Researcher: A binder at this site on a bacterial SinR family protein has to cover nonpolar patches while satisfying the charged side chains and backbone groups among them. How do edits shift that balance?

The target is: MNTFLISYDLSNPGQRYGDLSKKIKSYTKWAKLMESCWCICTDDSAKVVRDNLESVIDANDSIFVGKLSGEAAWYGITKNVTDWLHKNL

The starting minibinder is: SIIDRIRGDLSWAAEELARLARVRENIPMSRAENAEFDALRAEHARLSARFEALVRRGASRAELQALQEQVNTFGMRLIRFEFKYEQQFNLIRK

The predicted pose of the binder on its target:
Amino acid sequence: MNTFLISYDLSNPGQRYGDLSKKIKSYTKWAKLMESCWCICTDDSAKVVRDNLESVIDANDSIFVGKLSGEAAWYGITKNVTDWLHKNL
Amino acid sequence: SIIDRIRGDLSWAAEELARLARVRENIPMSRAENAEFDALRAEHARLSARFEALVRRGASRAELQALQEQVNTFGMRLIRFEFKYEQQFNLIRK
């Protein structure tokens, strides 16, 4: 099971934001790092993850999905998310 | 249509505000959080009333576009509040 970073830029908040959040939360393990930045754990490829999430966003939106190697550093993230990252990166 | 989009976005916001009110019953908001939450509820009500009035009178596309911009700004404010309020207890799944 690999850990992926998901980052997006949605031009218009609202119903599509809710749909995207719901899809991300459907993964077995997930953490929300920032307002538009998440991590998930899955056996799916980055391409499969991107295709899944792309289905609920607009043509004007942007999304990035990247597999994490395990090395990362951060600042200003809450303790419960930090603990999740230490366990799953 | 722009009307359908505004209606969908306001309906989504109503559902989220209701959900947050239920969360507040079990996990108290700070004084600052309650003030922002009350402001978000008031703005949602204002935008909803404006929407209904514009639809009733058959308002121009320009008026509806201006409302959509206000609804977008409100939506971003709501999303930011949700993140800040829930960050310690609702941002992970182990």

Modeller: All the structures and binding effects here are computed, not measured. Edited residues belong to the binder, and their contact partners to the target. Each trial starts from the best design so far and is compared with it.

Researcher: Gly75, in the third helix, grazes target Pro13. What does glycine 75 to tyrosine do?

Modeller: Predicted affinity falls sharply. The complex has no reliable modelled arrangement, so contacts cannot explain why. Glycine stays.

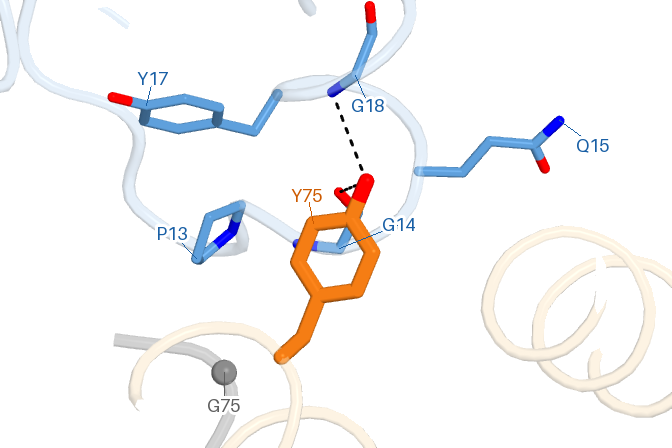
Glycine 75 to tyrosine near target Pro13 and Tyr17, with the old residue gray, the new one orange and target residues blue. Only one of the repeated predictions is pictured each time, with dashes for its possible hydrogen bonds; the description keeps to bonds found in a majority of the models.

Researcher: And glycine 75 to phenylalanine, beside the same proline?

Modeller: Predicted affinity holds level, and glycine remains. Phe75 rests on target Gly14, while binder Trp12 loses that contact. Since a ring can fit, tyrosine's difficulty may lie in its hydroxyl.

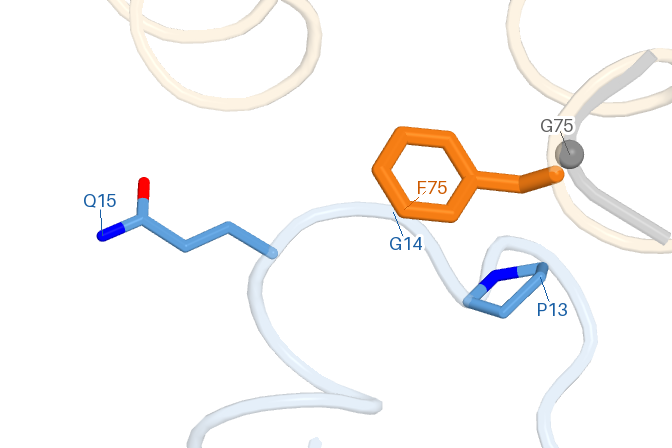
Glycine 75 to phenylalanine, beside target Pro13, Gly14 and Gln15.

Researcher: In the binder's tail, Ile92 lies against target Ala31, Asn80, Val81 and Trp84. What about isoleucine 92 to serine?

Modeller: The modelled interface improves greatly, and serine is carried forward. Ser92 contacts target Lys29 and Trp30, hydrogen bonding to the Trp30 backbone through both its own backbone and its side chain. Binder Asn90 takes over from binder Leu91 in pairing with the target Lys32 backbone, and Leu91 reaches target Ala31. A small polar residue probably lets the tail shift into better alignment with this strand.

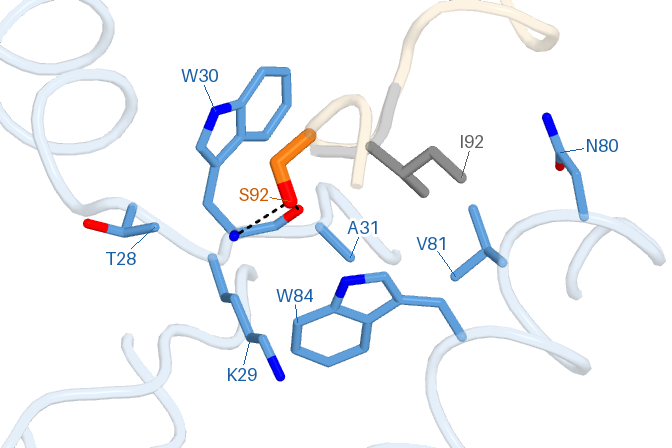
Isoleucine 92 to serine, with target Lys29, Trp30, Ala31 and Trp84.

Researcher: Ile79, in the third helix, touches target Pro13 and Tyr17. How does isoleucine 79 to phenylalanine fare?

Modeller: It is computed to be strongly unfavorable, so isoleucine stays. Phe79 keeps Tyr17 but loses Pro13. The flat, larger ring may fit this space less well than a branched aliphatic chain.

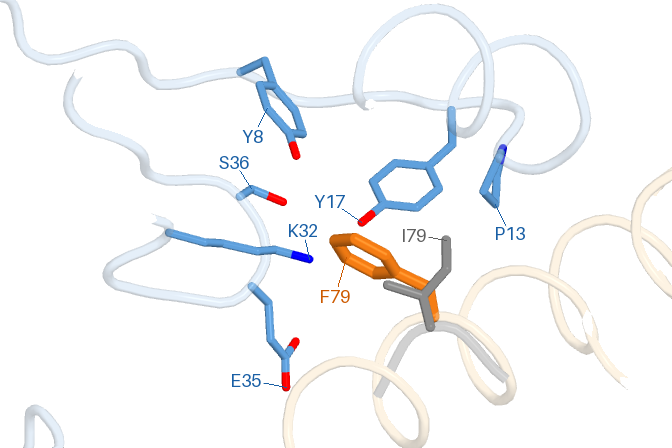
Isoleucine 79 to phenylalanine, near target Pro13 and Tyr17.

Researcher: The backbone of Gln88, in the tail, hydrogen bonds to target Asn80. What follows from glutamine 88 to aspartate?

Modeller: Predicted affinity rises, and aspartate is kept. Asp88 retains that bond and adds others to the side chains of target Thr78 and Asn80 and the backbone of Lys79 and Asn80. Binder Ser92 also gains a bond to target Trp84. A short polar side chain plausibly suits the start of this target helix, where backbone amides are available.

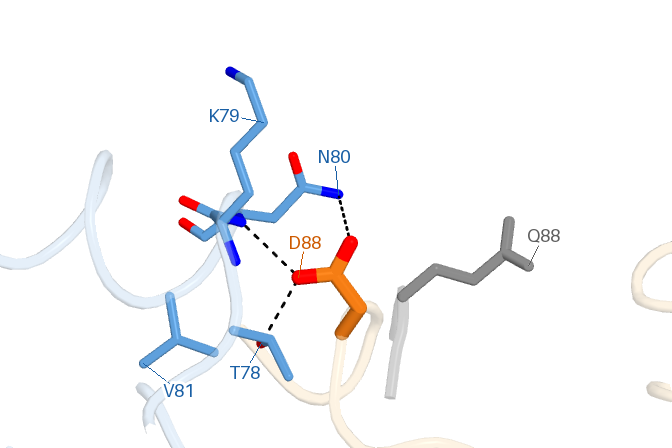
Glutamine 88 to aspartate, with target Thr78, Lys79 and Asn80.

Researcher: Met76 leans on target Pro13, which Gly75 only brushes. What about glycine 75 to alanine together with methionine 76 to arginine?

Modeller: The pair is expected to enhance affinity, and both join the best design so far. Each new residue contacts Pro13, and Arg76 hydrogen bonds to the backbone of target Ser11. The added methyl, the new bond or both could be responsible, since neither edit appears alone.

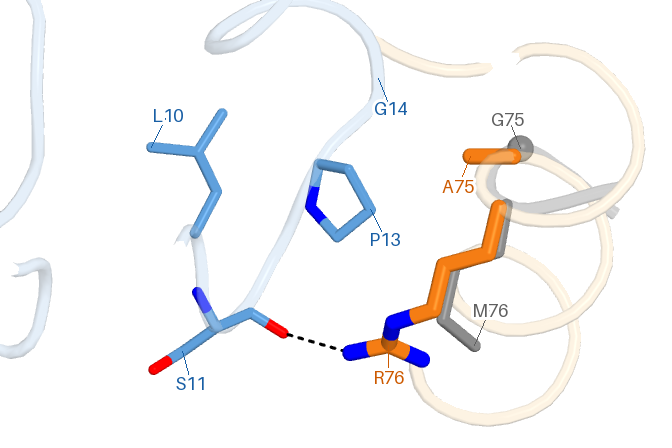
Glycine 75 to alanine and methionine 76 to arginine, near target Ser11 and Pro13.

Researcher: Asn72, in the same helix, hydrogen bonds to target Asn12 and touches Pro13. And asparagine 72 to leucine?

Modeller: The edit is computed to be neutral and is not kept. Leu72 touches both residues without the hydrogen bond, suggesting that the bond is dispensable.

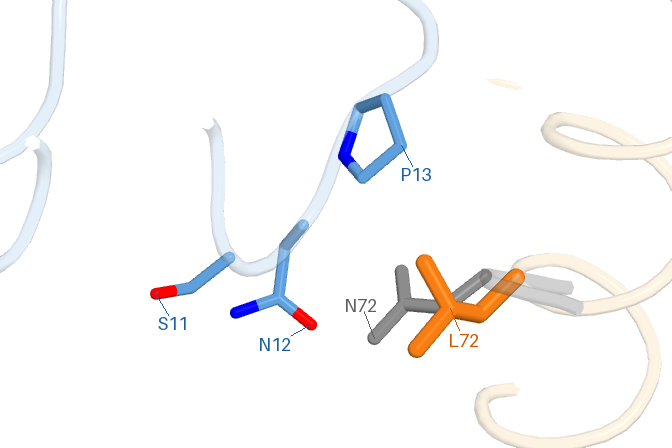
Asparagine 72 to leucine, beside target Asn12 and Pro13.

Researcher: Ser92 contacts target Lys29 and hydrogen bonds to Trp30 and Trp84. What does serine 92 to aspartate do?

Modeller: Predicted affinity hardly moves, so serine stays. Asp92 makes the same contacts, consistent with a position that suits short hydrogen bonding residues.

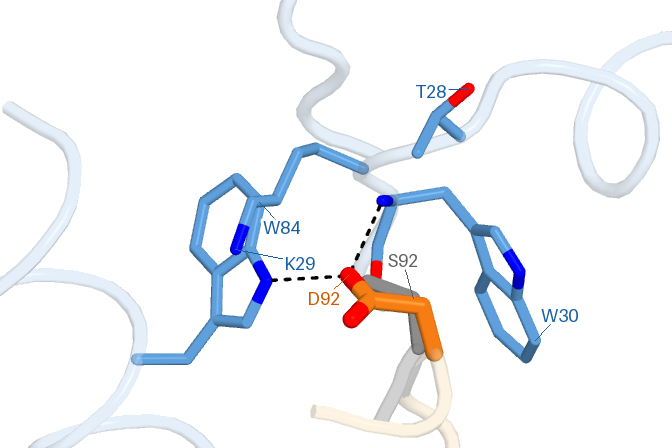
Serine 92 to aspartate, with target Lys29, Trp30 and Trp84.

Researcher: In the first helix, Arg5 forms a salt bridge with target Asp58 but sits near the positive target Arg16. What about arginine 5 to aspartate?

Modeller: Binding is about as likely, by the model, and arginine remains. Asp5 loses the bridge and only skims Arg16. Lost attraction and relieved repulsion may cancel.

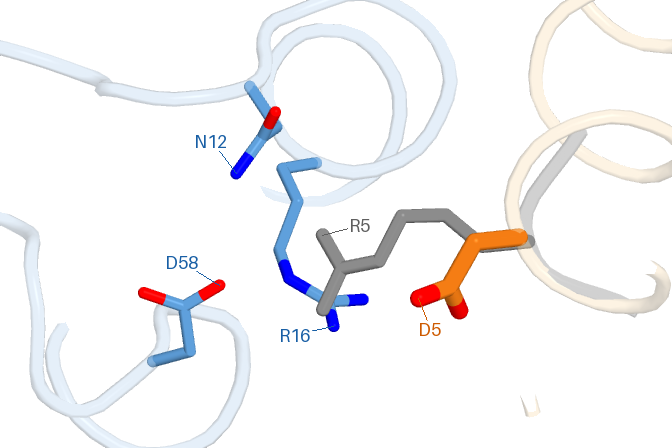
Arginine 5 to aspartate, near target Arg16 and Asp58.

Researcher: Leu91, in the tail, rests against target Ala31, Asn80 and Trp84. How does leucine 91 to valine compare?

Modeller: Expected affinity is similar, and leucine stays. Val91 keeps Ala31 and Trp84 and trades Asn80 for Val81, so a smaller aliphatic group apparently covers this largely nonpolar patch adequately.

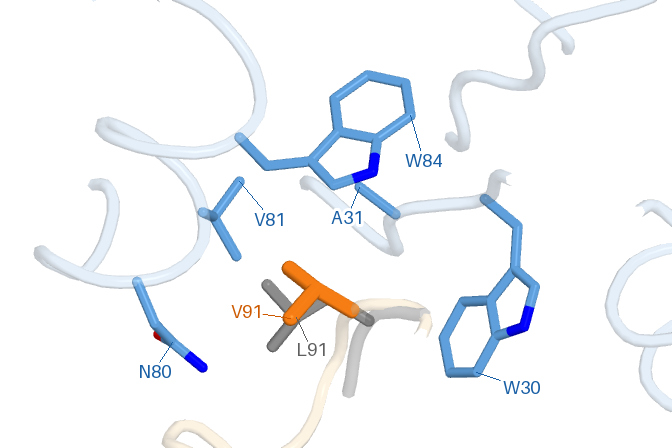
Leucine 91 to valine, with target Ala31, Val81 and Trp84.

Researcher: Back beside target Asp58 and Arg16, what about arginine 5 to lysine?

Modeller: No real change in affinity is predicted, and lysine is not adopted. Lys5 loses the salt bridge and merely brushes target Asn12 and Pro13. The bridge seems to offer little net benefit.

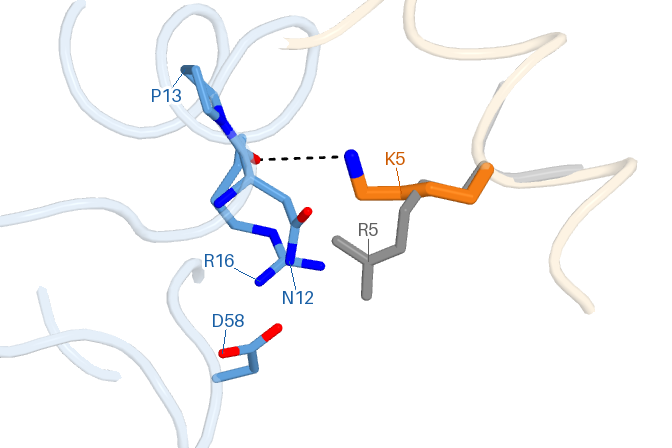
Arginine 5 to lysine, among target Asn12, Pro13, Arg16 and Asp58.

Researcher: Gln87 ends the third helix against target Thr78. What does glutamine 87 to lysine do?

Modeller: The modelled interface is about as good, and glutamine stays. Lys87 still meets Thr78, probably because either long side chain can. Binder Asp88 loses hydrogen bonds to target Lys79 and Asn80 without evident cost.

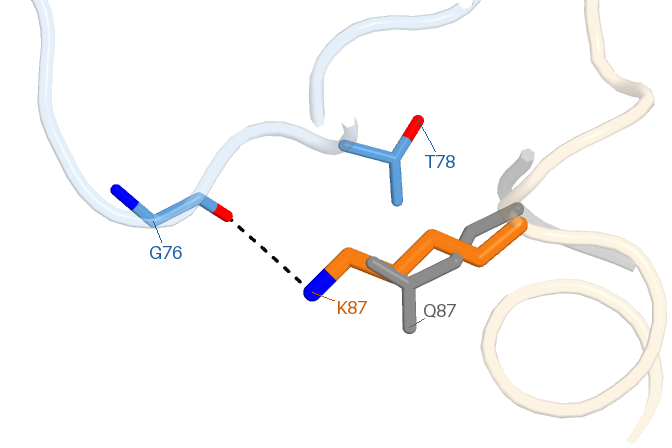
Glutamine 87 to lysine, beside target Gly76 and Thr78.

Researcher: Asp88 hydrogen bonds with target Thr78, Lys79 and Asn80. What happens with aspartate 88 to serine?

Modeller: Predicted affinity is essentially unchanged, and aspartate remains. Ser88 scarcely reaches Asn80, while the binder's helices gain contacts around target Ser11, Asn12 and Gly14. These may compensate, or aspartate's advantage over glutamine may owe more to shortness than to its bonds.

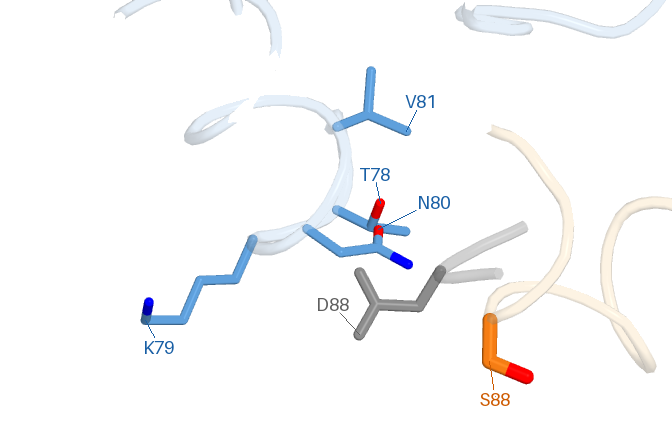
Aspartate 88 to serine, with target Thr78, Lys79 and Asn80.

Researcher: And leucine 91 to isoleucine, where leucine meets target Ala31, Asn80 and Trp84?

Modeller: It is computed to make little difference, so leucine stays. Ile91 keeps those partners and adds target Val81, apparently an equivalent nonpolar fit.

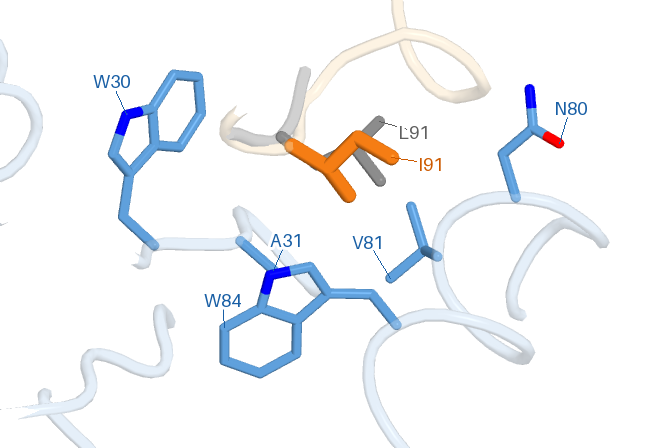
Leucine 91 to isoleucine, near target Ala31, Asn80, Val81 and Trp84.

Researcher: On that same patch, what about leucine 91 to arginine?

Modeller: This variant is less likely to bind, by the model, and is dropped. Arg91 lies against only target Val81, and binder Asn90 loses its backbone pairing with target Lys32. A long, charged side chain probably suits the patch poorly and displaces the tail.

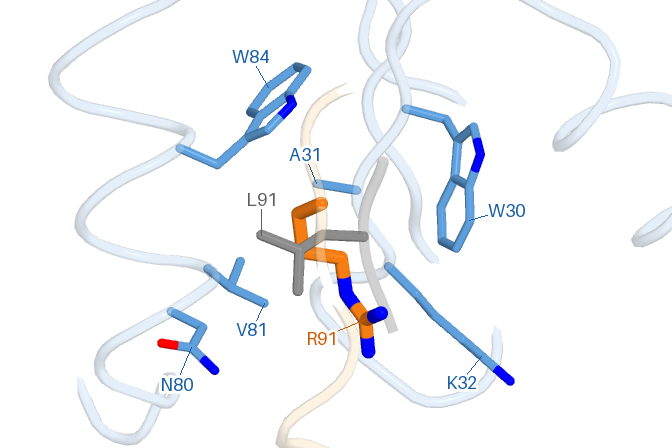
Leucine 91 to arginine, with target Ala31, Lys32, Val81 and Trp84.

Researcher: Phe83, in the third helix, spans target Lys32, Leu33, Met34 and Glu35. What of phenylalanine 83 to leucine?

Modeller: Expected affinity holds steady, and phenylalanine is retained. Leu83 reaches all but Leu33, suggesting that nonpolar bulk suffices without an aromatic ring.

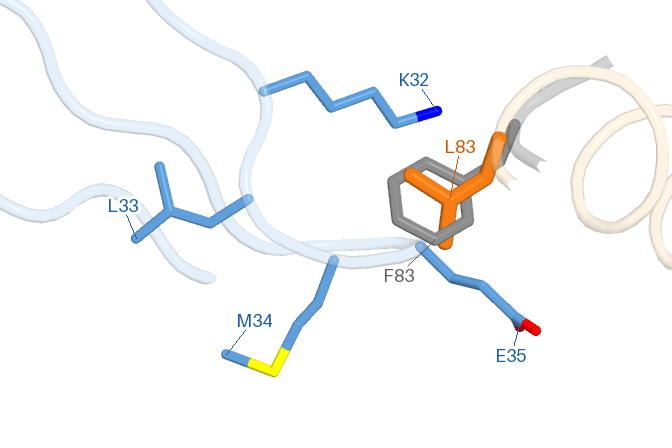
Phenylalanine 83 to leucine, alongside target Lys32 through Glu35.

Researcher: Asp9, in the first helix, bonds to the target Gln15 backbone, and terminal Lys94 grazes target Lys29. What about aspartate 9 to asparagine with lysine 94 to glutamine?

Modeller: Together they leave predicted affinity about the same, and neither is kept. Asn9 bonds to the backbone of both Pro13 and Gln15, while Gln94 only skims target Trp84 and Lys87. Their separate effects are unknown.

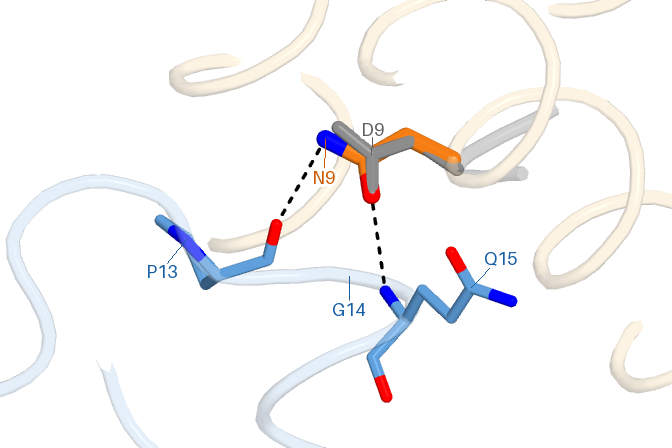
Aspartate 9 to asparagine, near target Pro13, Gly14 and Gln15.

Researcher: Given Asp88's bonds to target Thr78, Lys79 and Asn80, how does aspartate 88 to threonine fare?

Modeller: The computed effect is negligible, and aspartate stays. Like serine, Thr88 hardly meets Asn80, while binder contacts appear at target Asn12 and Gly14. Again, a short polar residue seems sufficient.

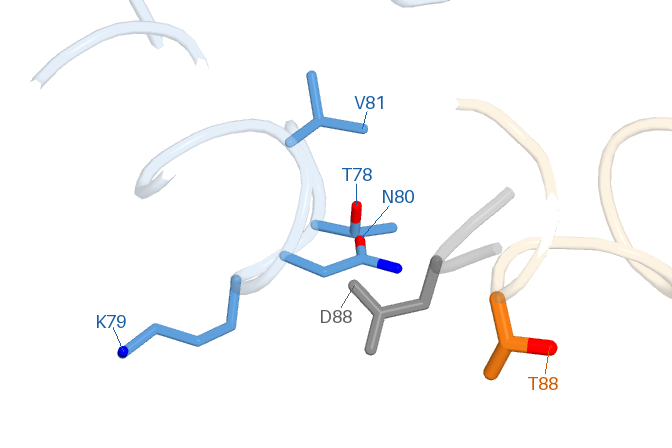
Aspartate 88 to threonine, with target Thr78, Lys79 and Asn80.

Researcher: Lys94 has only its glancing contact with target Lys29. What does lysine 94 to tyrosine do?

Modeller: Predicted affinity stays level, and lysine remains. Tyr94 just brushes target Lys87, so the chain's end probably contributes little.

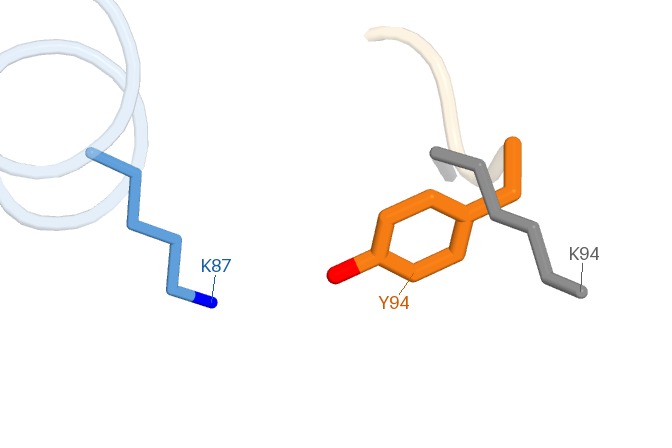
Lysine 94 to tyrosine, near target Lys87.

Researcher: Which design is best overall?

Modeller: The one with Ala75, Arg76, Asp88 and Ser92. Its interface is confidently modelled, and its predicted affinity is far above that of the start.

Its sequence is: SIIDRIRGDLSWAAEELARLARVRENIPMSRAENAEFDALRAEHARLSARFEALVRRGASRAELQALQEQVNTFARRLIRFEFKYEQDFNLSRK

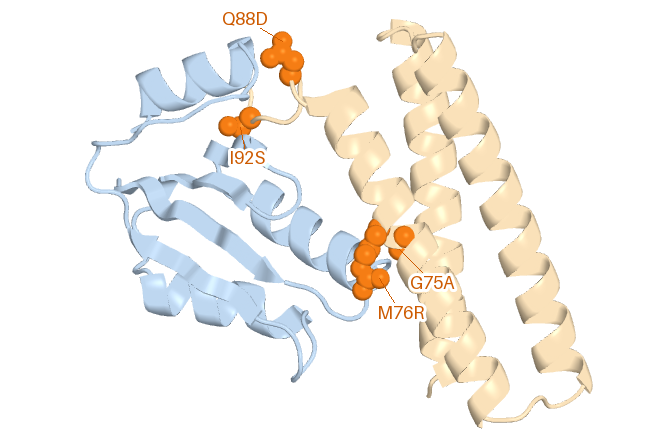
The whole final complex, with the target pale blue, the binder pale orange and side chains that differ from the start as orange spheres.

Researcher: What does this target want from a binder?

Modeller: The predictions favor a tail that pairs with the backbone of target Trp30 and Lys32. That tail does best with serine or aspartate at 92, an aliphatic residue at 91 against target Ala31 and Trp84, and a short polar residue at 88.

In the binder's helices, they favor Ala75 with Arg76 over target Pro13, isoleucine at 79 against target Tyr17, and phenylalanine or leucine at 83. Binder Trp12 also lies against target Tyr17, and binder Arg80 forms a salt bridge with target Glu35, though no trial varies either. Binder positions 5, 72, 87 and 94 appear tolerant. The predictions argue against tyrosine at 75, phenylalanine at 79, arginine at 91 and a return to glutamine at 88 or isoleucine at 92.